# Reading an antibody interface on a rhodanese-like protein

A helical valine, close in sequence to a pair of lysines, is the landmark of this site on a rhodanese-like domain-containing protein from Lachnospiraceae. The binder is an antibody Fv. All structures and outcomes here come from computation, not from experiment.

Target sequence: MRFETISANELDFYINNNNYLIVDLREEEDYVKSHITGAIYMDYDLIESNSIELPSNKIIILYCDRGGLSLMAAKKMSVMGYRTISVVGGFNSYHGKNLT

Starting binder: VH: DVQLQESGPSLVKPSQTLSLTCSVTGDSVTRGLWSWIRKFPGNRLEYMGYVRSDGETYYNPSLKSRISITRDTSKNQYYLDLNSVTTEDTATYYCANTAKGYWGQGTLVTVSA VL: DIVLTQSPATLSVTPGNSVSLSCRASQSIEDFLHWYQQKSHESPRLLIKYASTRVSGIPSRFSGSGSGTDFTLSINSVETEDFGMYFCQQLDDEPFTFGGGTKLEIK

Predicted starting complex, target first:
Amino acid sequence: MRFETISANELDFYINNNNYLIVDLREEEDYVKSHITGAIYMDYDLIESNSIELPSNKIIILYCDRGGLSLMAAKKMSVMGYRTISVVGGFNSYHGKNLT
Amino acid sequence: DVQLQESGPSLVKPSQTLSLTCSVTGDSVTRGLWSWIRKFPGNRLEYMGYVRSDGETYYNPSLKSRISITRDTSKNQYYLDLNSVTTEDTATYYCANTAKGYWGQGTLVTVSA
Amino acid sequence: DIVLTQSPATLSVTPGNSVSLSCRASQSIEDFLHWYQQKSHESPRLLIKYASTRVSGIPSRFSGSGSGTDFTLSINSVETEDFGMYFCQQLDDEPFTFGGGTKLEIK
């Protein structure tokens, strides 16, 4: 496997770490309402169209609502040459304080 | 526009090392997943392996320890070495980034005494 | 290794007719399947990625469908430039194996 998974409760270890980029794959309105601190919004469809331009020197952490979509995204992006991590349980399983 | 170009010998003797170069223009070998694929007589394609953006490699177990894929980021090139070749290694060799649909023109390598 | 079985091996068609090419995987690969066209003396050309997403610049007469183990490439109203070899490739797990190909030829 060329990608990894973490639990949602591990996510705080990665916030404010310049080696990682956190990507929110939920709907844009959900992102605007509340998201993990430092996360950027990205439309999943950009992955399948090969239209993403993310830093190649960062490890990409992806989350969605429940972890299913982000697991698919992490796997597809790993085929594109990214190092990726998917958040098991997604945003719905995150109970920490790092929300914006 | 992205272009990939294979270069290297067209004839290699059994037991020698087959060495090929892929020259990439229009994109960087430090981004993406850069592969070697070969096509045997009879149209069978075999995925040989890749080098990833961070330098990590994957090699098809069918090639055992005979294969090495390396890169030189300053030249924007990546390489295939296949050791201890036999006539069964005769094929057209392609460099490719299959996620993006980039393929070289292919180079026929014949392994013959 | 994940085995991809393409059928038929050869498909003869009169230009203007429509065809479907099959690719079947030995285990579920979800939507991790690409379709290629390869004409004589040319490199493979990516047509469809992830089972159904047509690559920019590929004519709309090409479409892909399926998920899991059964996948189909459809060509509506085949044109003379469409004749050649068609391969599927899975990208679910290394090695990223290919099918044996379908030759599309003029009837």

Binder residues carry H: for the heavy chain or L: for the light chain, while target residues have no prefix. Numbering is sequential along each chain and follows no antibody scheme.

At the start, that valine, V79, touches H:L33, H:A99 and L:L91. The lysines K75 and K76 form salt bridges with L:D92 and L:D31, respectively. Each variant is made from the running best, initially the starting binder, and compared with it.

## L:F32D + L:K49H

Would you expect L:F32D + L:K49H to help this binder engage the target?

Result: No, predicted engagement seems unaffected, and neither mutation is kept. In CDR-L1, phenylalanine lies against M72, K75 and K76, whereas aspartate reaches only K76. The framework histidine preserves lysine's hydrogen bond to the E48 backbone and adds contact with N50. Gains elsewhere, including hydrogen bonds to R2, may offset the lost packing.

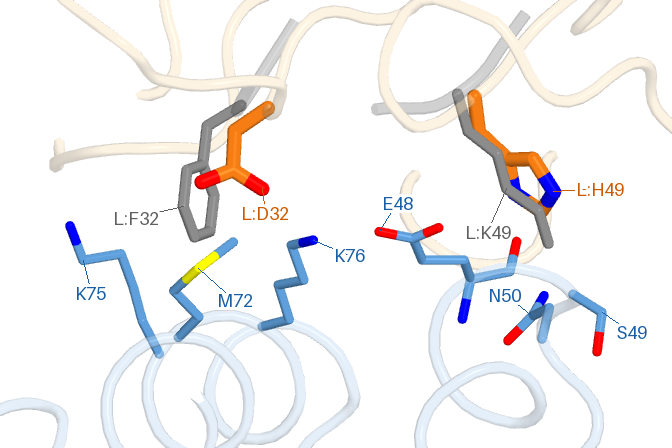
L:F32D + L:K49H beside E48, N50, M72, K75 and K76, with old side chains gray, new ones orange and target residues blue. Dashes in these pictures mark polar contacts in a single prediction; the text goes by what most predictions agree on, which may be fewer bonds.

## H:T30I + L:E30Y

Is H:T30I + L:E30Y likely to gain or lose affinity for the target?

Result: Likely neither; predicted affinity holds, and the running best stays. Tyrosine in CDR-L1 rests on M72 as glutamate does, while isoleucine in CDR-H1 gives up only a glancing touch on S56.

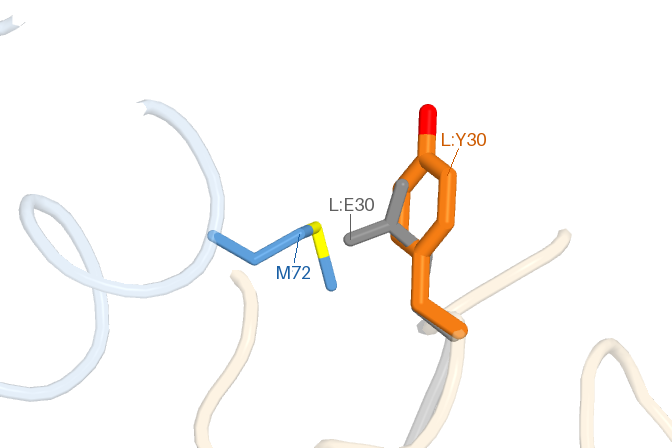
L:E30Y beside the target's M72.

## H:R52I + L:T53N

Does H:R52I + L:T53N leave binding intact?

Result: Yes, modelled binding is essentially untouched, and the pair is set aside. Isoleucine in CDR-H2 keeps the G81 contact and removes a positive charge near R2 and R83, while H:E56 gains a salt bridge to R83. Asparagine in CDR-L2 hydrogen-bonds to E48, but L:K49 loses its bond to that residue's backbone, so the changes may cancel.

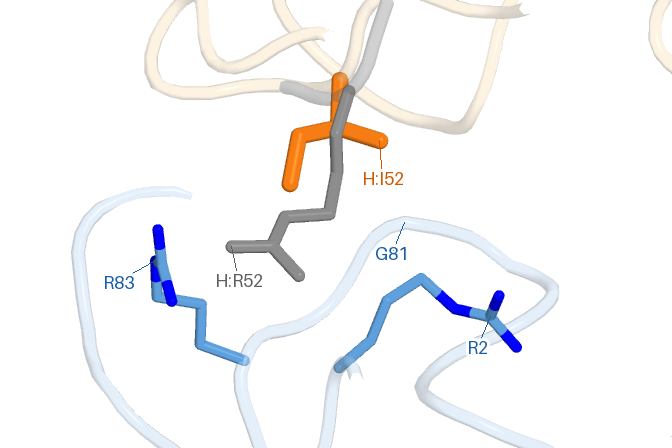
H:R52I with the target's R2, G81 and R83.

## H:S53M

You need a binder at least as good as the running best. Does H:S53M clear that bar?

Result: Yes, it is predicted to match the running best, though it does not replace it. This CDR-H2 mutation trades serine's hydrogen bond to the G81 backbone for packing against S56, G81 and Y82, apparently an even exchange.

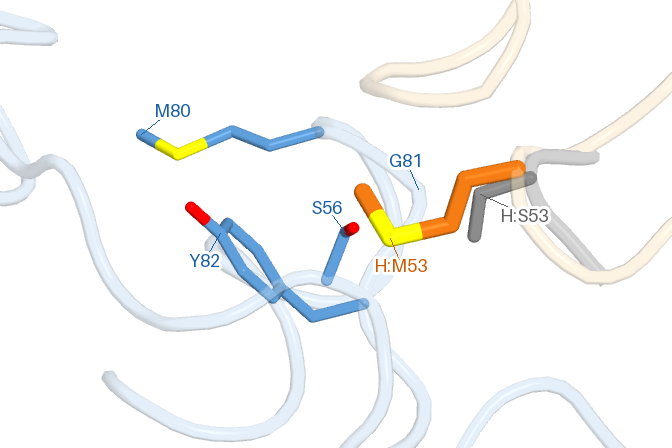
H:S53M with the target's S56, M80, G81 and Y82.

## L:F32M

Would you expect L:F32M to help the binder engage the target?

Result: Yes, it is predicted to help, and it becomes the running best. Methionine retains the contacts with M72, K75 and K76 and also reaches V79. A flexible, nonpolar chain may follow this helix surface, including the hydrocarbon stems of the lysines, better than a rigid ring.

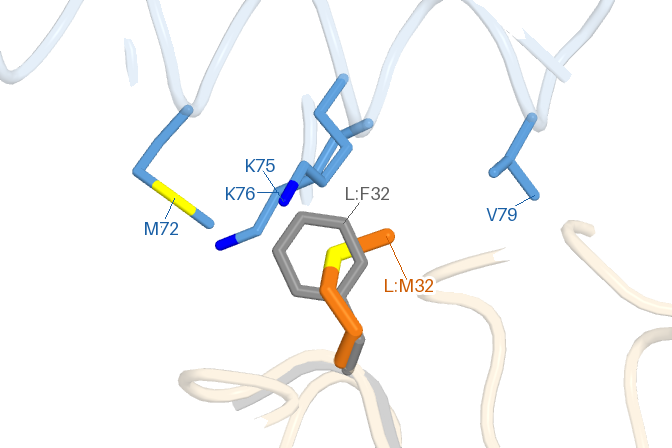
L:F32M beside the target's M72, K75, K76 and V79.

## L:M32E

Is L:M32E likely to gain or lose affinity?

Result: It is predicted to lose affinity, so methionine stays. Glutamate touches K76 but gives up M72, K75 and V79, and L:E30 also comes off M72. New contacts with R2 do not make up the difference. Although an acid looks attractive beside lysines, this position seems to reward methionine's packing more than charge.

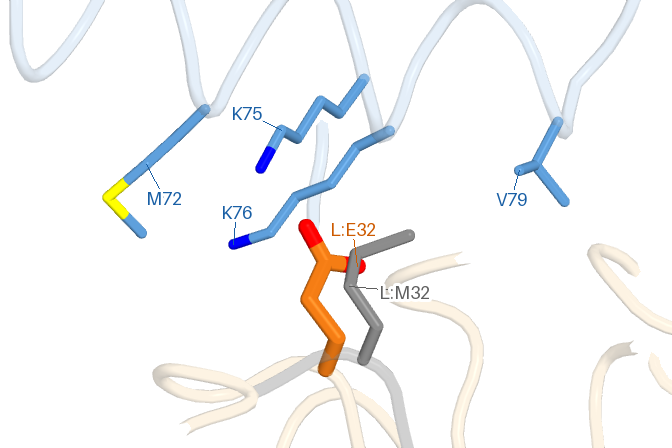
L:M32E beside the target's M72, K75, K76 and V79.

## L:Y50W + L:T53R

Does L:Y50W + L:T53R leave binding intact?

Result: Yes, and predicted binding improves, so both CDR-L2 mutations are carried forward. Tryptophan lies against E48 and K76 as tyrosine does, but offers a broader ring. Arginine replaces threonine's hydrogen bond to E48 with salt bridges to D45 and E48, and also leans on S49. Either could contribute, and this variant cannot separate them.

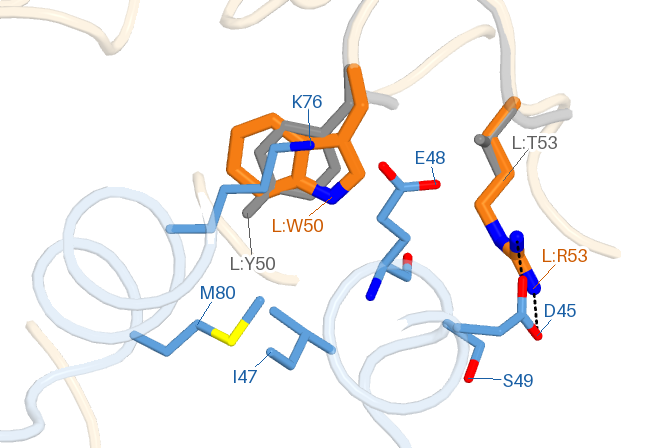
L:Y50W + L:T53R with the target's D45, E48, S49, K76 and M80.

## H:Y50R

Is H:Y50R at least as good as the running best?

Result: Yes, it is computed to match it, but is not adopted. This CDR-H2 tyrosine only grazes R2, and arginine finds no lasting partner. Added packing elsewhere, on V79, G81 and R83, brings no clear benefit.

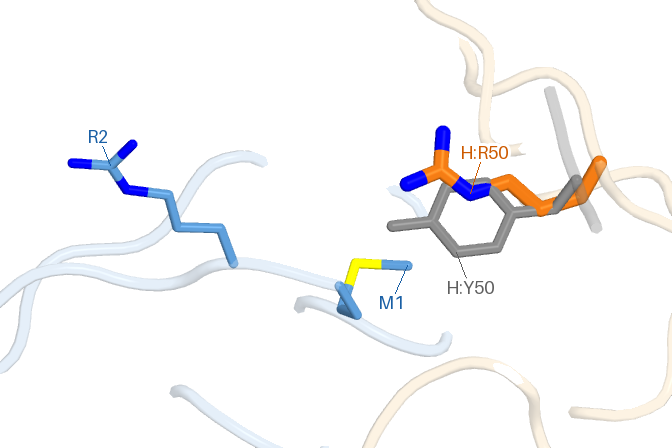
H:Y50R near the target's M1 and R2.

## L:E94D + L:F96W

Would you expect L:E94D + L:F96W to help engagement?

Result: No, modelled engagement seems unaffected, and the running best stands. In that design both CDR-L3 residues contact M1. The shorter aspartate merely brushes R2, while tryptophan meets V79. The M1 contacts appear dispensable, or at least replaceable.

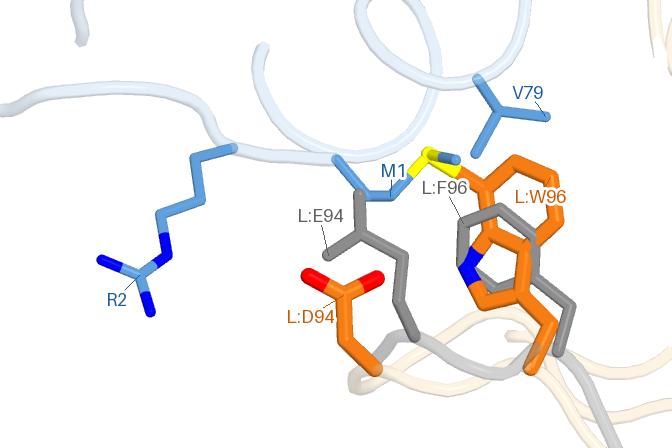
L:E94D + L:F96W with the target's M1, R2 and V79.

## L:R53L

Is L:R53L likely to gain or lose affinity?

Result: Likely neither; computed affinity holds, and arginine remains. Leucine rests against E48 but cannot form the salt bridges to D45 and E48. Those bridges may be worth little, as is common for exposed ion pairs, or new contacts from L:K49 to S49 and L:W50 to V79 may compensate. This hints that L:W50 matters more to the earlier gain.

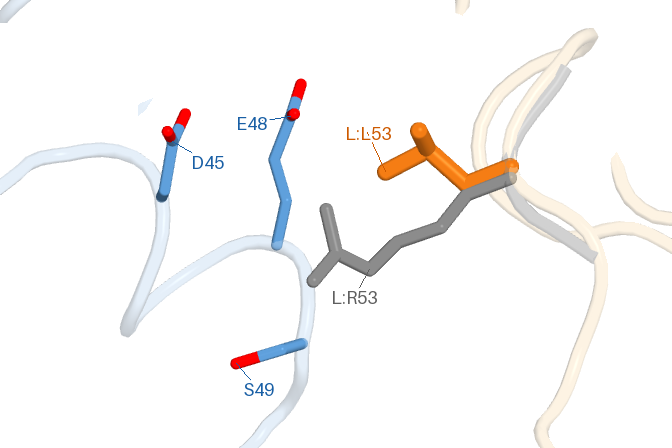
L:R53L beside the target's D45, E48 and S49.

## H:Y50F + L:L91Y

Does H:Y50F + L:L91Y leave binding intact?

Result: No, it impairs predicted binding and is dropped. Phenylalanine loses only a faint touch on R2, and tyrosine in CDR-L3 meets V79 as leucine does. The contacts alone do not explain the loss. Since H:Y50 tolerates arginine, a poor fit of the bulky ring against V79 is the likelier cause.

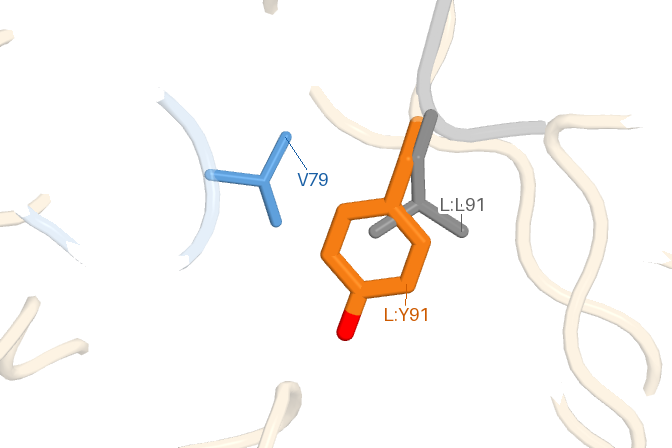
L:L91Y beside the target's V79.

## L:M32P + L:L91F

With the running best as the bar, does L:M32P + L:L91F clear it?

Result: No, it is predicted to fall far short and is discarded. Methionine's packing along M72, K75 and K76 shrinks to a marginal touch on M72, and L:E30 loses a salt bridge to K75. Proline may also distort CDR-L1. Phenylalanine keeps leucine's V79 contact but again puts a ring there, so both mutations may share the cost.

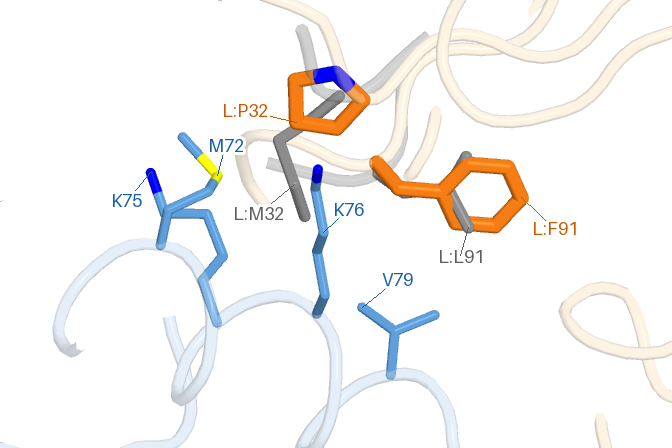
L:M32P + L:L91F with the target's M72, K75, K76 and V79.

## L:R53K + L:F96L

Would you expect L:R53K + L:F96L to help engagement?

Result: No, predicted engagement is about the same, and neither is retained. Lysine keeps the salt bridge to E48 but loses D45 and S49, and leucine no longer reaches M1. Elsewhere, H:R31 pairs with E53. Again, neither the D45 bridge nor the M1 contact looks essential.

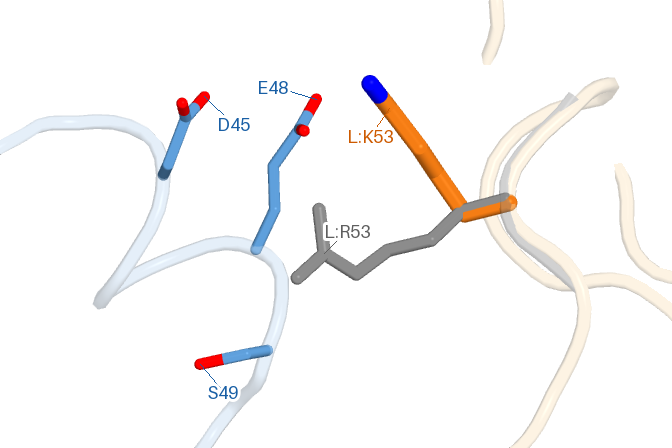
L:R53K beside the target's D45, E48 and S49.

## H:L33Y + H:R52H

Is H:L33Y + H:R52H likely to gain or lose affinity?

Result: It is expected to lose a great deal, so the running best is unchanged. Tyrosine in CDR-H1 still meets V79, and histidine keeps G81 while adding M1. A backbone hydrogen bond from H:A99 to N50 disappears, but it also does so in harmless variants. The contacts leave the drop unexplained, though crowding of V79 by the larger ring is plausible.

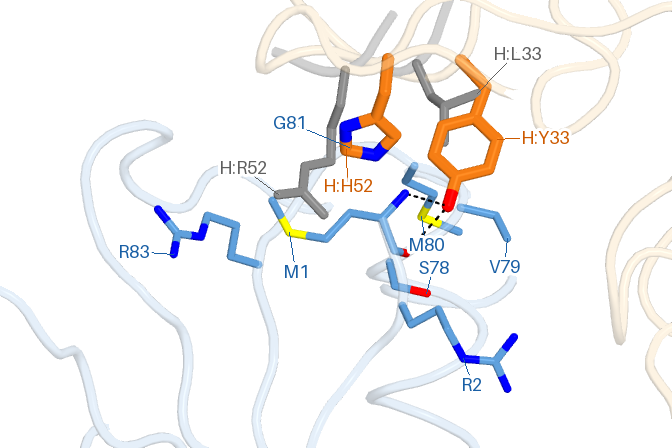
H:L33Y + H:R52H with the target's M1, R2, V79, G81 and R83.

## H:R52L + L:D31N

Does H:R52L + L:D31N leave binding intact?

Result: No, modelled binding weakens, and the pair is rejected. Asparagine in CDR-L1 reduces the K76 salt bridge to a hydrogen bond, and L:E30 loses its bridge to K75. Leucine scarcely reaches G81, and H:S53 loses its hydrogen bond there. New bridges from H:D54 and H:E56 to R83 do not rescue the variant. Weaker lysine pairing, looser contact at G81, or both may be responsible.

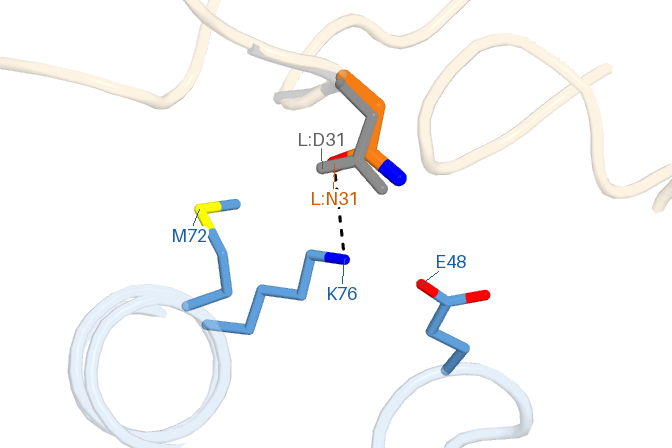
L:D31N with the target's E48, M72 and K76.

## H:S53M + H:T98I

You need to equal the running best or beat it. Does H:S53M + H:T98I clear that bar?

Result: Yes, it is predicted to surpass it, and both mutations are carried forward. Methionine again swaps the G81 hydrogen bond for packing on S56, G81 and Y82. In CDR-H3, isoleucine reaches V79, where threonine has no stable contact, and elsewhere H:R31 gains a salt bridge to E53. Because H:S53M alone is neutral in the starting binder, added nonpolar cover on V79 is the likelier source of the gain, although the mutations may cooperate.

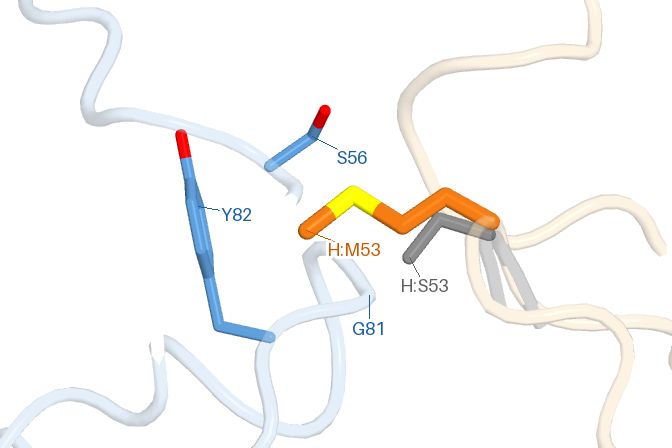
H:S53M with the target's S56, G81 and Y82.

## L:M32F + L:W50Y

Would you expect L:M32F + L:W50Y to help engagement?

Result: No, it is predicted to hinder it, so methionine and tryptophan stay. The restored starting residues touch the same partners, M72, K75 and K76 for phenylalanine and E48 and K76 for tyrosine. However, tyrosine lacks the hydrogen bond that tryptophan now makes to the E48 backbone. That loss and a stiffer fit on the helix may both count.

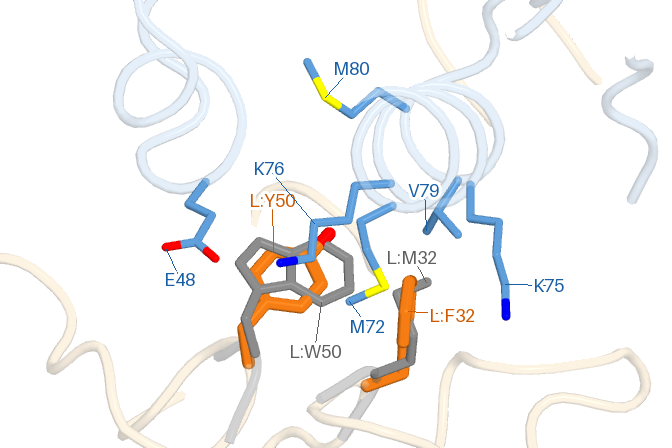
L:M32F + L:W50Y with the target's E48, M72, K75, K76, V79 and M80.

## H:G32I + H:Y58T

Is H:G32I + H:Y58T likely to gain or lose affinity?

Result: It is predicted to lose affinity and is not kept. Isoleucine in CDR-H1 only skims M80 and G81, like glycine, and neither tyrosine nor threonine in CDR-H2 holds a target contact. The neighboring H:R31 loses its salt bridge to E53, which suggests an indirect effect on loop shape from either mutation.

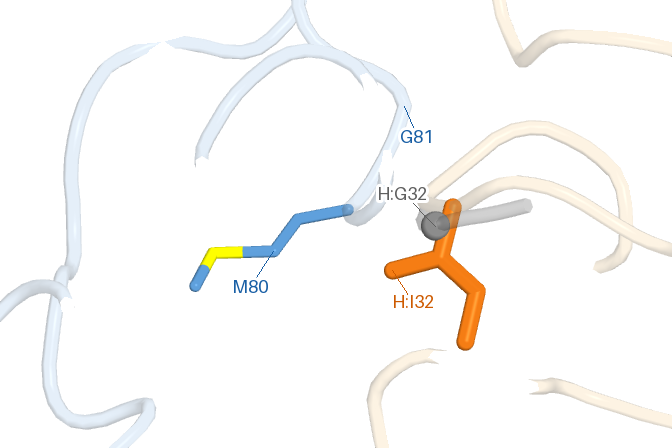
H:G32I near the target's M80 and G81.

## What this target wants from a binder

The overall best design carries H:S53M + H:T98I + L:F32M + L:Y50W + L:T53R. It is predicted to be far better than the start, and its interface is modelled with confidence.

Final binder: VH: DVQLQESGPSLVKPSQTLSLTCSVTGDSVTRGLWSWIRKFPGNRLEYMGYVRMDGETYYNPSLKSRISITRDTSKNQYYLDLNSVTTEDTATYYCANIAKGYWGQGTLVTVSA VL: DIVLTQSPATLSVTPGNSVSLSCRASQSIEDMLHWYQQKSHESPRLLIKWASRRVSGIPSRFSGSGSGTDFTLSINSVETEDFGMYFCQQLDDEPFTFGGGTKLEIK

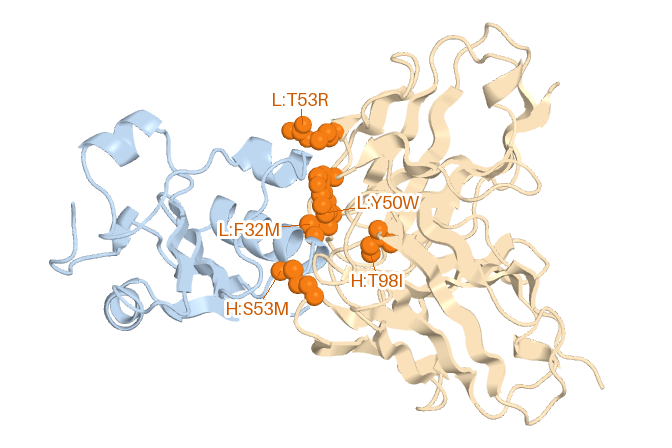
The whole final complex, with the target pale blue, the binder pale orange and side chains that differ from the start as orange spheres.

The predictions favor aliphatic side chains around V79, supplied by H:L33, H:I98, H:A99 and L:L91. They also favor flexible, nonpolar L:M32 along M72, K75 and K76, with the broad ring of L:W50 against E48 and K76. The acids L:E30, L:D31 and L:D92 pair with the lysine charges around this packing.

Other positions look more permissive. L:R53 can give way to leucine or lysine, H:M53 alone does no better than serine, and extra contacts with R2 or R83 bring no evident reward.

The predictions argue against glutamate in place of L:M32. With less certainty, because these mutations come in pairs, they also disfavor proline there, aromatic rings replacing H:L33 or L:L91, loss of the charge on L:D31, and added bulk at H:G32.